The starting design was an antibody Fv directed at a DUF3107 domain-containing protein from Mycobacteriales. Residues are numbered sequentially along each chain shown, and antibody residues are marked VH or VL.

Target sequence: MEIKIGFTDNPRELVINAKGKKEEITNKINDALSKPTDTSAVLSIDDAKGHTHLIRRAAIAYVEIGTESARPVGFA

Starting design: VH: QVQLQQSGTELVMPGASVKMSCKASGYTSTGYKEHWVKQRPGQGLEWIGSIFSGTGSTSHNEKFKGKATLTVDESSSTAYMQLSSLTSEDSAVYFCSRFAPRQDRKEYWGQGTSVTVSS VL: DIVLTQSPAILSVSPGERVSFSCRASQNVFLFLHWYQQRTNESPRLIIKYASQRLSGIPSRFSGSGSGTDFTLSINSVESEDIADYYCQQRFFIPHTFGGGTKLELK

Predicted complex (target, then binder):
Amino acid sequence: MEIKIGFTDNPRELVINAKGKKEEITNKINDALSKPTDTSAVLSIDDAKGHTHLIRRAAIAYVEIGTESARPVGFA
Amino acid sequence: QVQLQQSGTELVMPGASVKMSCKASGYTSTGYKEHWVKQRPGQGLEWIGSIFSGTGSTSHNEKFKGKATLTVDESSSTAYMQLSSLTSEDSAVYFCSRFAPRQDRKEYWGQGTSVTVSS
Amino acid sequence: DIVLTQSPAILSVSPGERVSFSCRASQNVFLFLHWYQQRTNESPRLIIKYASQRLSGIPSRFSGSGSGTDFTLSINSVESEDIADYYCQQRFFIPHTFGGGTKLELK
């Protein structure tokens, strides 16, 4: 499951190939996005290579979730 | 303050290509996501794809694979879309949009570029 | 592709009335549902992101609710400046898709 995260404080886009149950990861993201005023919240996402990404909620400008469909986008 | 200015109206022949631009003014940040949207007369909105200016990484609607090519020149804050092999189905208004996370956290839209493919 | 079905196609109301716009997704899109306003001859404008988060500068009479497959945009007391087409958009699945729109008009 590919996740793209843009930030309020730097010009990078973080791309995570998340490992784990799709529902659990999506629920984590939904919970974080529904609480924009909690400046101490940290979103934790494990990737397919065994790394853990810790993202401060306050730093998130946007989240874009890629599909798990058999039709990948971006063959350009 | 931030404005997205799109290039002017295009009247083109079938089979041709057109390249349109979307230039930001009042915007100084880098690392932005630019989206492109098609609207045919009297119809709704159709997402074409997006490009991240920092890497040139794109996401496309499969319907536009091979039809639309997205590029960006970050130094001039200008995004481009090229439409190839034009048909009457490509006659539409094309919008660009940009989310400005480090400017004011708003989403901006250009005024649209009208493309008419003559028969 | 995720189909977003908006109903009704046209809402006709008097100023000051409350109105609600419906958007139904063909699959669960969780909270990744956004609302746009498009006035005649203008570009779309994002007014609600992630189902319920009103953007800065959007009047408090606008609100959004729902999750999963059923979403609602509401205007508590309609003003003449609110005359527009309203679209929902999902951003959970690629391609991102829009609903067919609902036209708001005054009686």
């Amino acid at each position: 499951m590919e996740i793209k995260i843009g930030f309020t404080d730097n010009p990078r886009e973080l791309v995570i190939n998340a490992k784990g149950k799709k529902e659990e990861i999506t629920n984590k993201i939904n919970d974080a996005l529904s609480k924009p005023t909690d400046t101490s919240a940290v979103l934790s996402i494990d990737d397919a290579k065994g790394h853990t990404h810790l993202i401060r909620r306050a730093a998130i400008a946007y989240v874009e979730i890629g599909t798990e469909s058999a039709r990948p986008v971006g063959f350009a | 303050q931030v404005q997205l200015q799109q290039s002017g109206t295009e009247l083109v022949m079938p089979g041709a290509s057109v390249k349109m631009s979307c230039k930001a003014s009042g915007y100084t940040s880098t690392g932005y996501k630019e989206h492109w949207v098609k609207q045919r007369p009297g119809q709704g909105l159709e997402w074409i794809g997006s490009i991240f200016s920092g890497t040139g990484s794109t996401s496309h609607n499969e319907k536009f694979k091979g039809k639309a090519t997205l590029t960006v020149d970050e130094s001039s804050s200008t995004a481009y879309m090229q439409l190839s092999s034009l048909t009457s189905e490509d006659s539409a208004v094309y919008f660009c949009s940009r989310f400005a996370p480090r400017q004011d956290r708003k989403e901006y839209w250009g005024q649209g570029t009208s493309v008419t493919v003559s028969s | 592709d995720i189909v977003l079905t908006q109903s009704p196609a046209i809402l006709s109301v008097s100023p000051g009335e409350r109105v609600s716009f419906s958007c139904r997704a063909s699959q669960n899109v969780f909270l990744f549902l956004h609302w746009y306003q498009q006035r005649t001859n203008e570009s779309p404008r994002l007014i609600i992101k992630y189902a319920s988060q009103r953007l800065s500068g959007i009047p408090s009479r606008f609100s959004g609710s729902g999750s999963g497959t059923d979403f609602t945009l509401s205007i508590n007391s309609v003003e003449s400046e609110d005359i527009a087409d309203y679209y929902c958009q999902q951003r959970f699945f690629i391609p991102h898709t829009f609903g067919g729109g609902t036209k708001l008009e005054l009686k």

Nothing was measured in a laboratory: every structure and every effect described here came from prediction.

In the starting model, VH lay against the target's strands and an adjoining loop. VH Lys33 formed salt bridges with target Glu13 and Glu64 and rested on Tyr62, close to the like charge of target Lys4, which hydrogen-bonded to VH Ser59. VH Phe52 and VH Arg102 met the loop. VL Phe30, Phe32 and Phe92 lined a target helix, and VL His96 touched target Glu64.

## Design 1: VH F52H and VL L31K/F32Y/F92Y

Three of these mutations altered interface phenylalanines. VH Phe52 had lain against target Arg12 and Glu13, VL Phe32 against target Leu33, and VL Phe92 against target Thr26 and Ile65, while VL Leu31 had no stable contact. The design was predicted to bind worse than the start. It could not be placed reliably, so any cost of the more polar rings remained conjecture.

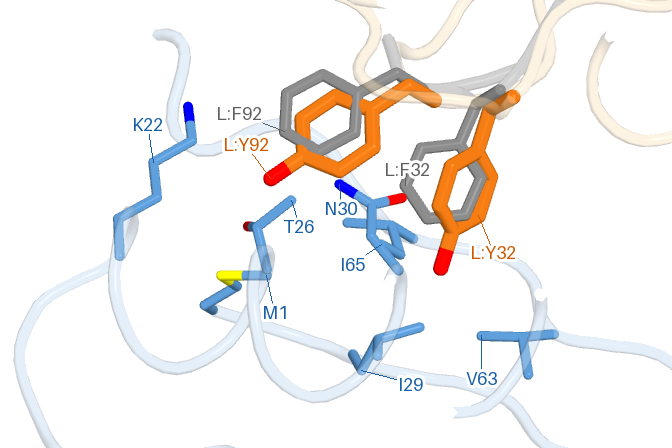
VL F32Y/F92Y overlaid on the earlier pose near target Thr26, Asn30 and Ile65, with old side chains gray, new ones orange and target residues blue. Here and below, any dashes link polar atoms that lie close in one sampled model; the description keeps to bonds found in a majority of the models.

## Design 2: VH F52Y and VL Q53I

A hydroxyl was added to the VH ring that covered target Arg12 and Glu13, and VL Gln53, which had no regular partner, became isoleucine. The pair came out behind in the prediction. No dependable structure emerged to show which mutation was responsible.

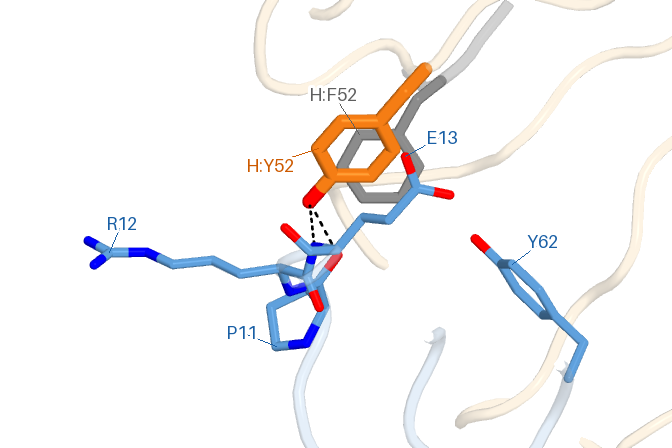
VH F52Y beside target Pro11, Arg12, Glu13 and Tyr62.

## Design 3: VH S50N/F52Y/S57D and VL F92A

The same tyrosine was combined with mutations of VH Ser50 and Ser57, which had grazed target Glu64 and Lys4 respectively, and with removal of the VL ring on target Thr26 and Ile65. The calculation disfavored the set and left its placement uncertain. Lost packing at VL 92 was one plausible cause.

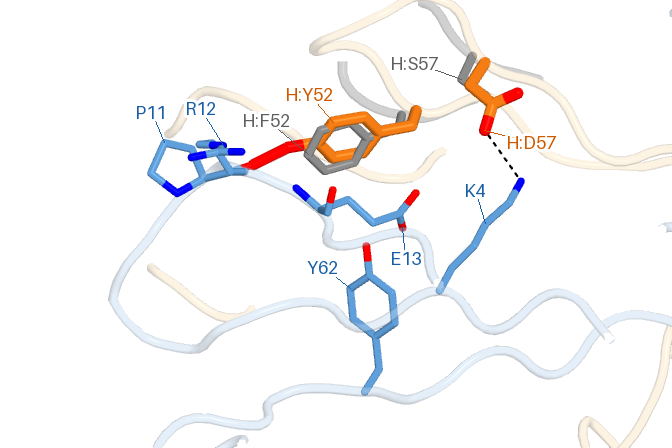
VH F52Y/S57D near target Lys4, Arg12 and Glu13.

## Design 4: VH R102W

VH Arg102, in CDR-H3, had hydrogen-bonded to the backbone of target Phe7 and Asn10 and lain along Thr8, Asn10 and Pro11. With tryptophan there, the antibody was predicted to bind far better, and this became the best design so far.

The indole rested on target Asp9, Asn10 and Pro11. Contacts also appeared along the helix, where VL Phe30, Phe32 and Phe93 reached target Asn27, Asn30 and Lys22 respectively. A broad, rigid ring probably suited the proline-containing loop better than a flexible charged chain, and may have steadied the whole Fv.

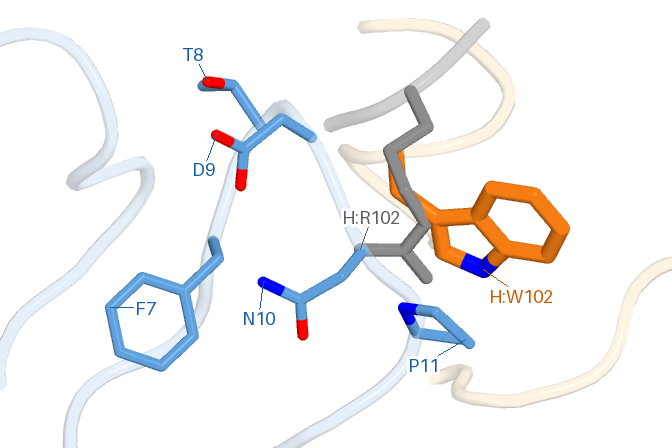
VH R102W against target residues Phe7 through Pro11.

## Design 5: VH T55S and VL Q27E/F30Y/L31S

Of the residues mutated, only VL Phe30 had consistently touched the target, at Thr26, Asn27 and Asn30 of the helix. The design came out ahead in the prediction, and all four mutations were carried forward.

VL Tyr30 preserved that packing and added hydrogen bonds to target Thr26 and Asn27, including the latter's backbone. A ring with a hydroxyl fits such a polar helix face, making F30Y the likeliest contributor, although it was not tested alone.

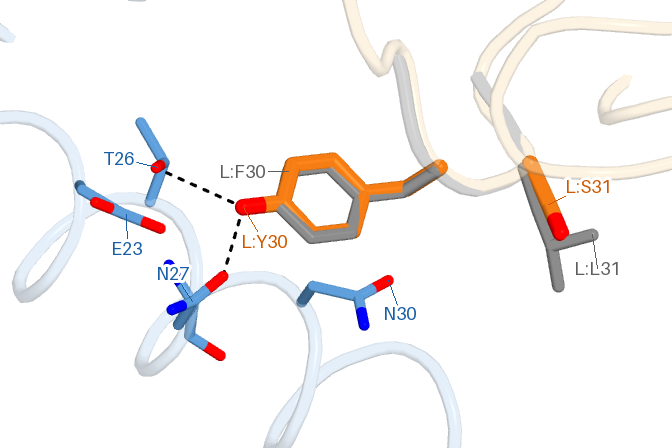
VL F30Y/L31S near target Glu23, Thr26, Asn27 and Asn30.

## Design 6: VL V29I/Y50N

VL Val29 had made no lasting contact, and VL Tyr50 had only brushed target Ala61. Together the mutations were predicted to improve binding, and both were kept in the best design so far. Neither new residue engaged the target steadily, so the contacts did not explain the gain.

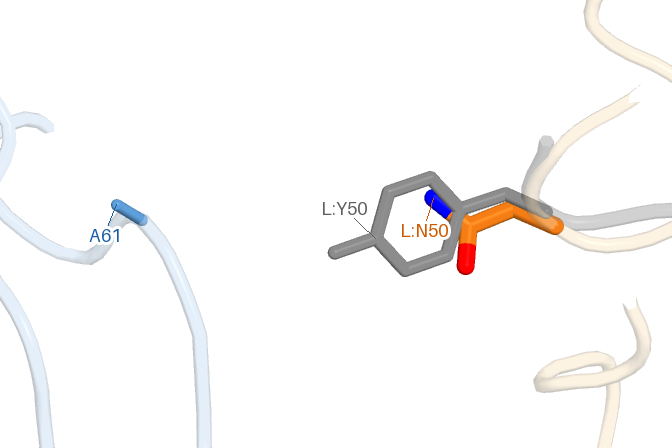
VL Y50N shown with target Ala61.

## Design 7: VH S59I/P101L

VH Ser59 had hydrogen-bonded to target Lys4, and VH Pro101 had nestled against target Phe7, Ala61 and Tyr62. The calculation strongly disfavored this pair relative to design 6 and found no convincing arrangement for it. An isoleucine side chain cannot hydrogen-bond, and leucine lacks proline's restraint on the backbone, so either mutation could have unsettled the interface.

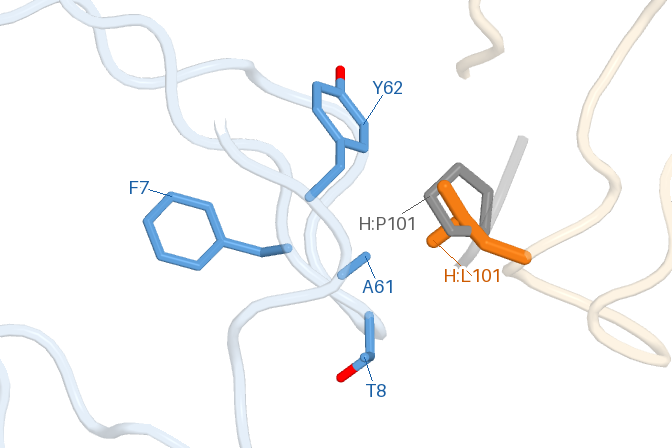
VH P101L among target Phe7, Thr8, Ala61 and Tyr62.

## Design 8: VL E27D/F32Y/R91K/F92Y

All four mutations were conservative. VL Phe32 had covered target Asn30 and Leu33, and VL Phe92 target Thr26, Ile29, Val63 and Ile65. VL Glu27 and Arg91 had made only glancing contacts. The design was predicted to bind worse.

Both tyrosines found hydrogen bonds on the helix, but VL Tyr92 no longer packed against target Thr26 or Val63, and VH Pro101 lost target Phe7. The new polar bonds may not have repaid the lost packing.

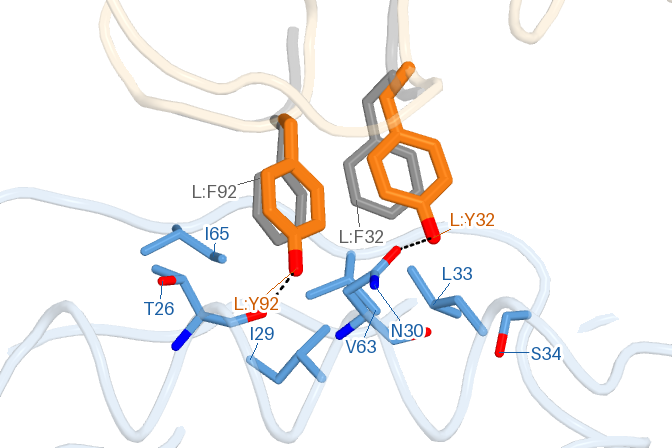
VL F32Y/F92Y facing target Thr26, Asn30, Leu33, Val63 and Ile65.

## Design 9: VH F52W/S57G/F99R and VL F93I

VH Phe52 had sat on target Arg12 and Glu13, VH Ser57 had hydrogen-bonded to target Lys4, and VH Phe99 had met target Tyr62. VL Phe93 had spanned target Lys22, Thr26 and Ile65. Replacing all four was predicted to impair binding severely. With so many contacts altered and no trustworthy model, no single mutation could be blamed.

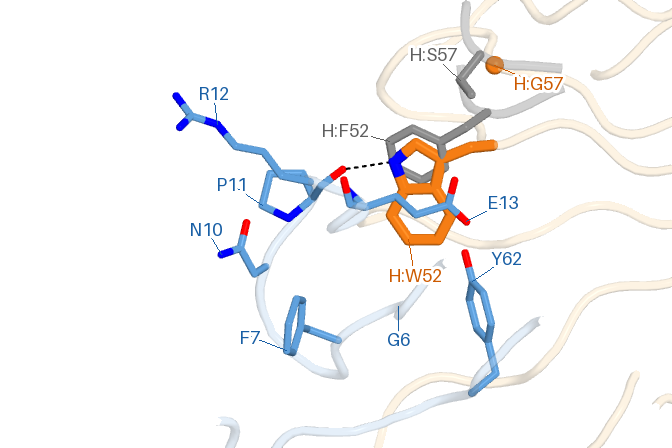
VH F52W/S57G near target Pro11, Arg12, Glu13 and Tyr62.

## Design 10: VH F52S

This single mutation removed the ring lying across target Arg12 and Glu13. In the prediction it came out behind the best design so far. The serine scarcely reached target Glu13, and VH Pro101 parted from target Phe7 and Tyr62. The phenyl ring probably both covered the aliphatic stems of the charged residues and helped keep CDR-H3 seated.

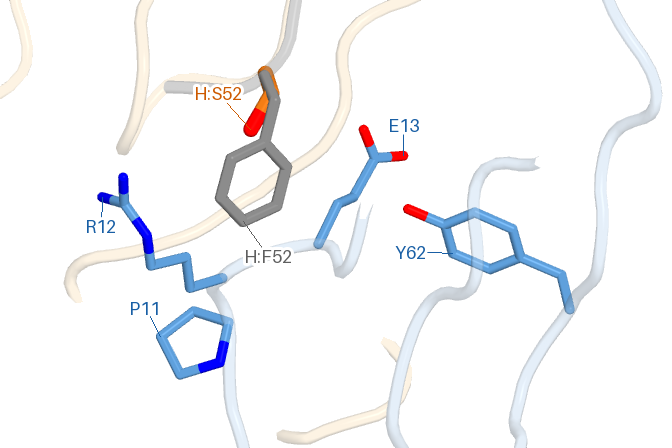
VH F52S with target Pro11, Arg12, Glu13 and Tyr62.

## Design 11: VH K33W/P101I/W102I and VL Y30T

VH Lys33 had paired with target Glu13 and Glu64, VH Pro101 had met the strands, VH Trp102 had covered target Asn10 and Pro11, and VL Tyr30 had bonded to the helix. The design was predicted to bind far worse, and its position was unresolved. Losing a charge and two aromatic contacts at once was a likely reason.

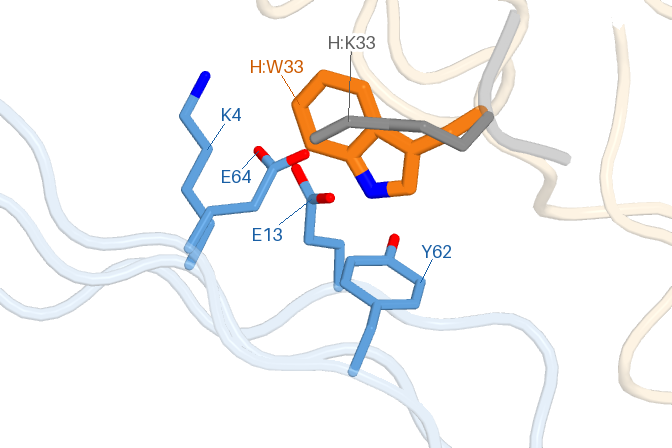
VH K33W overlaid on the earlier pose among target Lys4, Glu13, Tyr62 and Glu64.

## Design 12: VH W102R

VH Trp102, which had rested on target Asn10 and Pro11, was returned to arginine. The reversion was disfavored by the calculation. Arginine ran along target Thr8 through Pro11 and hydrogen-bonded to the Asn10 backbone, yet VH Pro101 lost target Phe7 and Tyr62, and VL Phe92 lost target Val63. As in design 4, tryptophan seemed to support packing well beyond its own site.

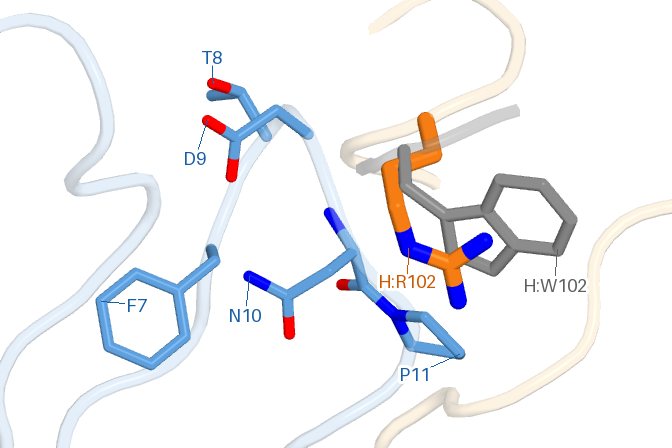
VH W102R alongside target residues Phe7 through Pro11.

## Design 13: VH G31L/S57N and VL Y30N/F92L

VH Gly31 had skimmed target Pro11, and VH Ser57 had bonded to target Lys4. VL Tyr30 had lain on the helix, and VL Phe92 had bridged helix and strand. The combination was predicted to impair binding.

VH Leu31 gained packing on target Pro11, and VH Arg105 traded target Thr8 for a salt bridge with Asp9. However, VH Asn57 lost the hydrogen bond, and VH Pro101 lost target Phe7 and Tyr62. VL Asn30 engaged target Asn30 and Leu33 but not Thr26 or Asn27, while VL Leu92 held only the strand. These losses apparently outweighed the gains.

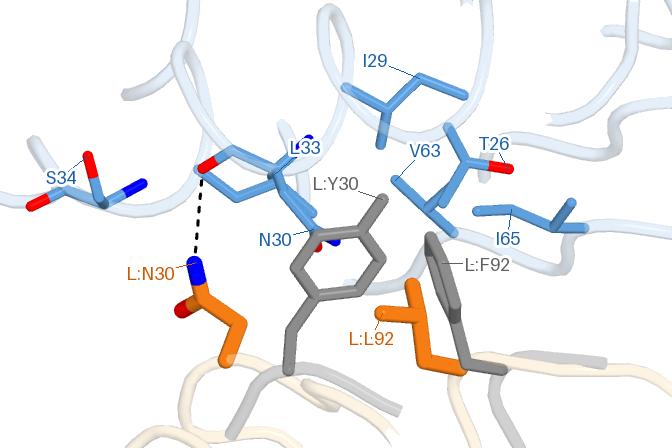
VL Y30N/F92L near target Thr26, Asn30, Leu33, Val63 and Ile65.

## Design 14: VL Y30Q

VL Tyr30 had packed along target Thr26, Asn27 and Asn30 and hydrogen-bonded to the first two. Glutamine came out far behind in the prediction. It touched only target Asn30 and made no hydrogen bond to the helix. Polarity alone therefore seemed insufficient: the ring probably supplied a packing surface and held the hydroxyl where it could bond.

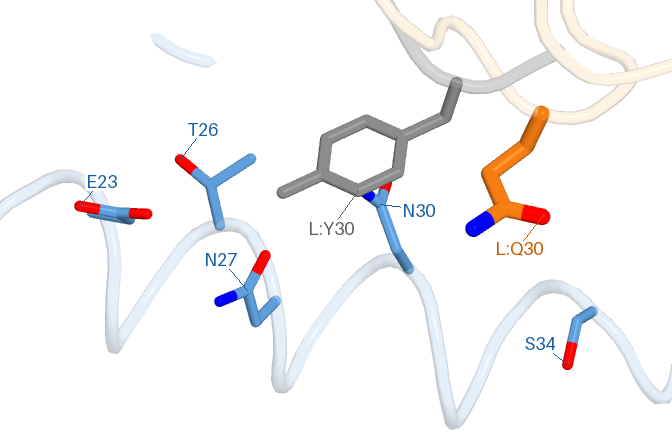
VL Y30Q beside target Thr26, Asn27 and Asn30.

## Design 15: VH K33I and VL F32N

VH Lys33 had bridged target Glu13 and Glu64, and VL Phe32 had leaned on target Asn30 and Leu33. The pair was heavily disfavored by the calculation, which yielded no credible complex. As in design 11, an uncharged residue at VH 33 could not form the salt bridges, though loss of the VL ring may have mattered too.

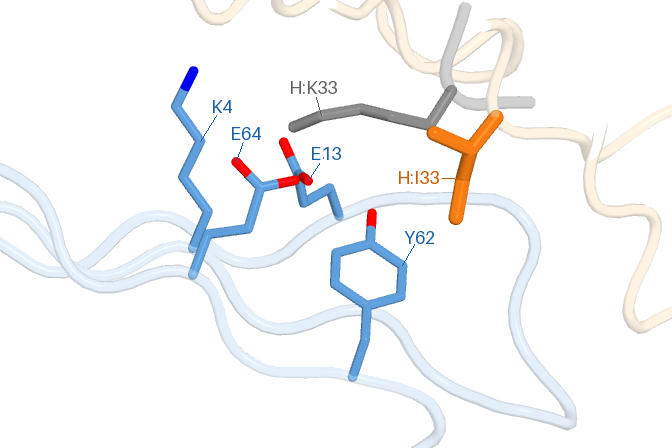
VH K33I among target Lys4, Glu13, Tyr62 and Glu64.

## Design 16: VH S57N/S59N/P101L and VL F93L

Both VH serines had hydrogen-bonded to target Lys4. VH Pro101 had touched target Phe7, Ala61 and Tyr62, and VL Phe93 target Lys22, Thr26 and Ile65. This design was predicted to bind much worse.

The Fv shifted. VH Asn59 and Ser50 bonded to target Glu64, while the bonds to target Lys4 vanished, including one from the VH Thr58 backbone. VH Leu101 kept only target Tyr62, which VH Phe99 lost. VL Leu93 made only faint contacts, and VL Tyr30 lost its bond to target Thr26. The larger VH side chains may have prevented the earlier close fit.

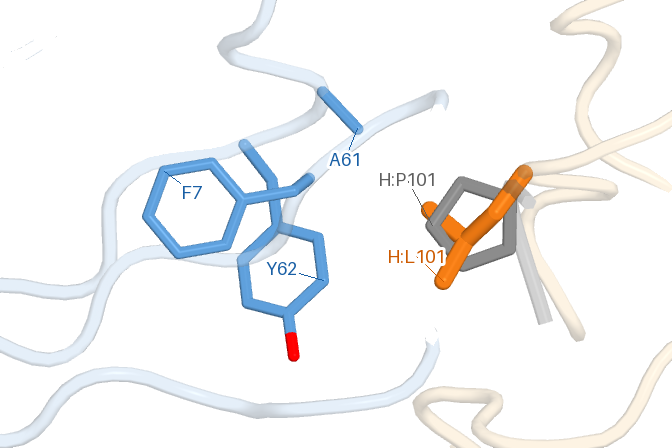
VH P101L next to target Phe7, Ala61 and Tyr62.

## Design 17: VH G31L/F52L/R105N and VL F92Y

On the target loop, VH Gly31 had brushed Pro11, VH Phe52 had covered Arg12 and Glu13, and VH Arg105 had touched Thr8. VL Phe92 had sat between helix and strand. The design fell far behind in the prediction and could not be positioned with confidence. Every design altering VH 52 or VL 92 had lost ground, but their shares here could not be separated.

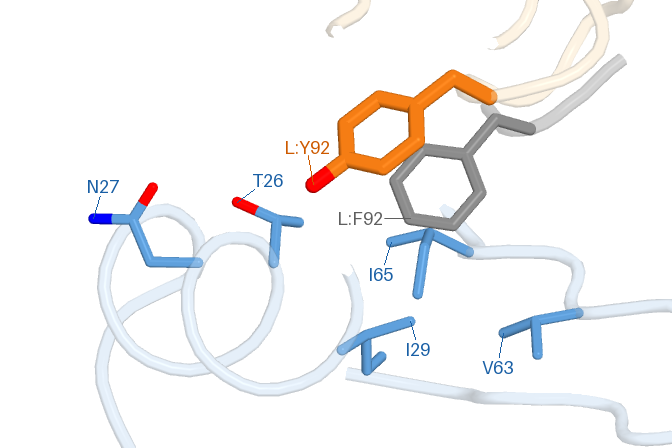
VL F92Y overlaid on the earlier pose near target Thr26, Ile29, Val63 and Ile65.

## The resulting interface

Design 6 was the best overall, carrying VH T55S/R102W and VL Q27E/V29I/F30Y/L31S/Y50N. It was predicted to bind far better than the start, and its interface was modelled with confidence.

Final design: VH: QVQLQQSGTELVMPGASVKMSCKASGYTSTGYKEHWVKQRPGQGLEWIGSIFSGSGSTSHNEKFKGKATLTVDESSSTAYMQLSSLTSEDSAVYFCSRFAPWQDRKEYWGQGTSVTVSS VL: DIVLTQSPAILSVSPGERVSFSCRASENIYSFLHWYQQRTNESPRLIIKNASQRLSGIPSRFSGSGSGTDFTLSINSVESEDIADYYCQQRFFIPHTFGGGTKLELK

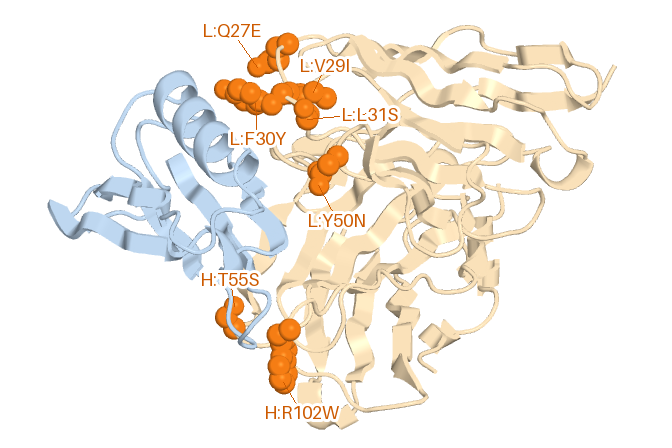
The whole final complex, with the target pale blue, the antibody pale orange and side chains that differ from the start as orange spheres.

The predictions favored a binder that laid aromatic rings on both the target's loop and its helix. Single mutations gave the clearest evidence: tryptophan over arginine at VH 102, against target Asn10 and Pro11; phenylalanine over serine at VH 52, against target Arg12 and Glu13; and tyrosine over glutamine at VL 30, against target Thr26, Asn27 and Asn30.

Combined mutations suggested, less firmly, keeping a positive charge at VH 33 between target Glu13 and Glu64, small hydroxyl side chains at VH 57 and 59 for target Lys4, and VH Phe99 and Pro101 against target Tyr62. They also pointed to phenylalanines at VL 32, 92 and 93, along the helix and neighboring strand. The predictions disfavored designs that shrank these rings, added hydroxyls to them at VH 52, VL 32 or VL 92, or enlarged the compact residues facing the strands. Extra hydrogen bonds or a new salt bridge did not rescue designs that gave up established packing.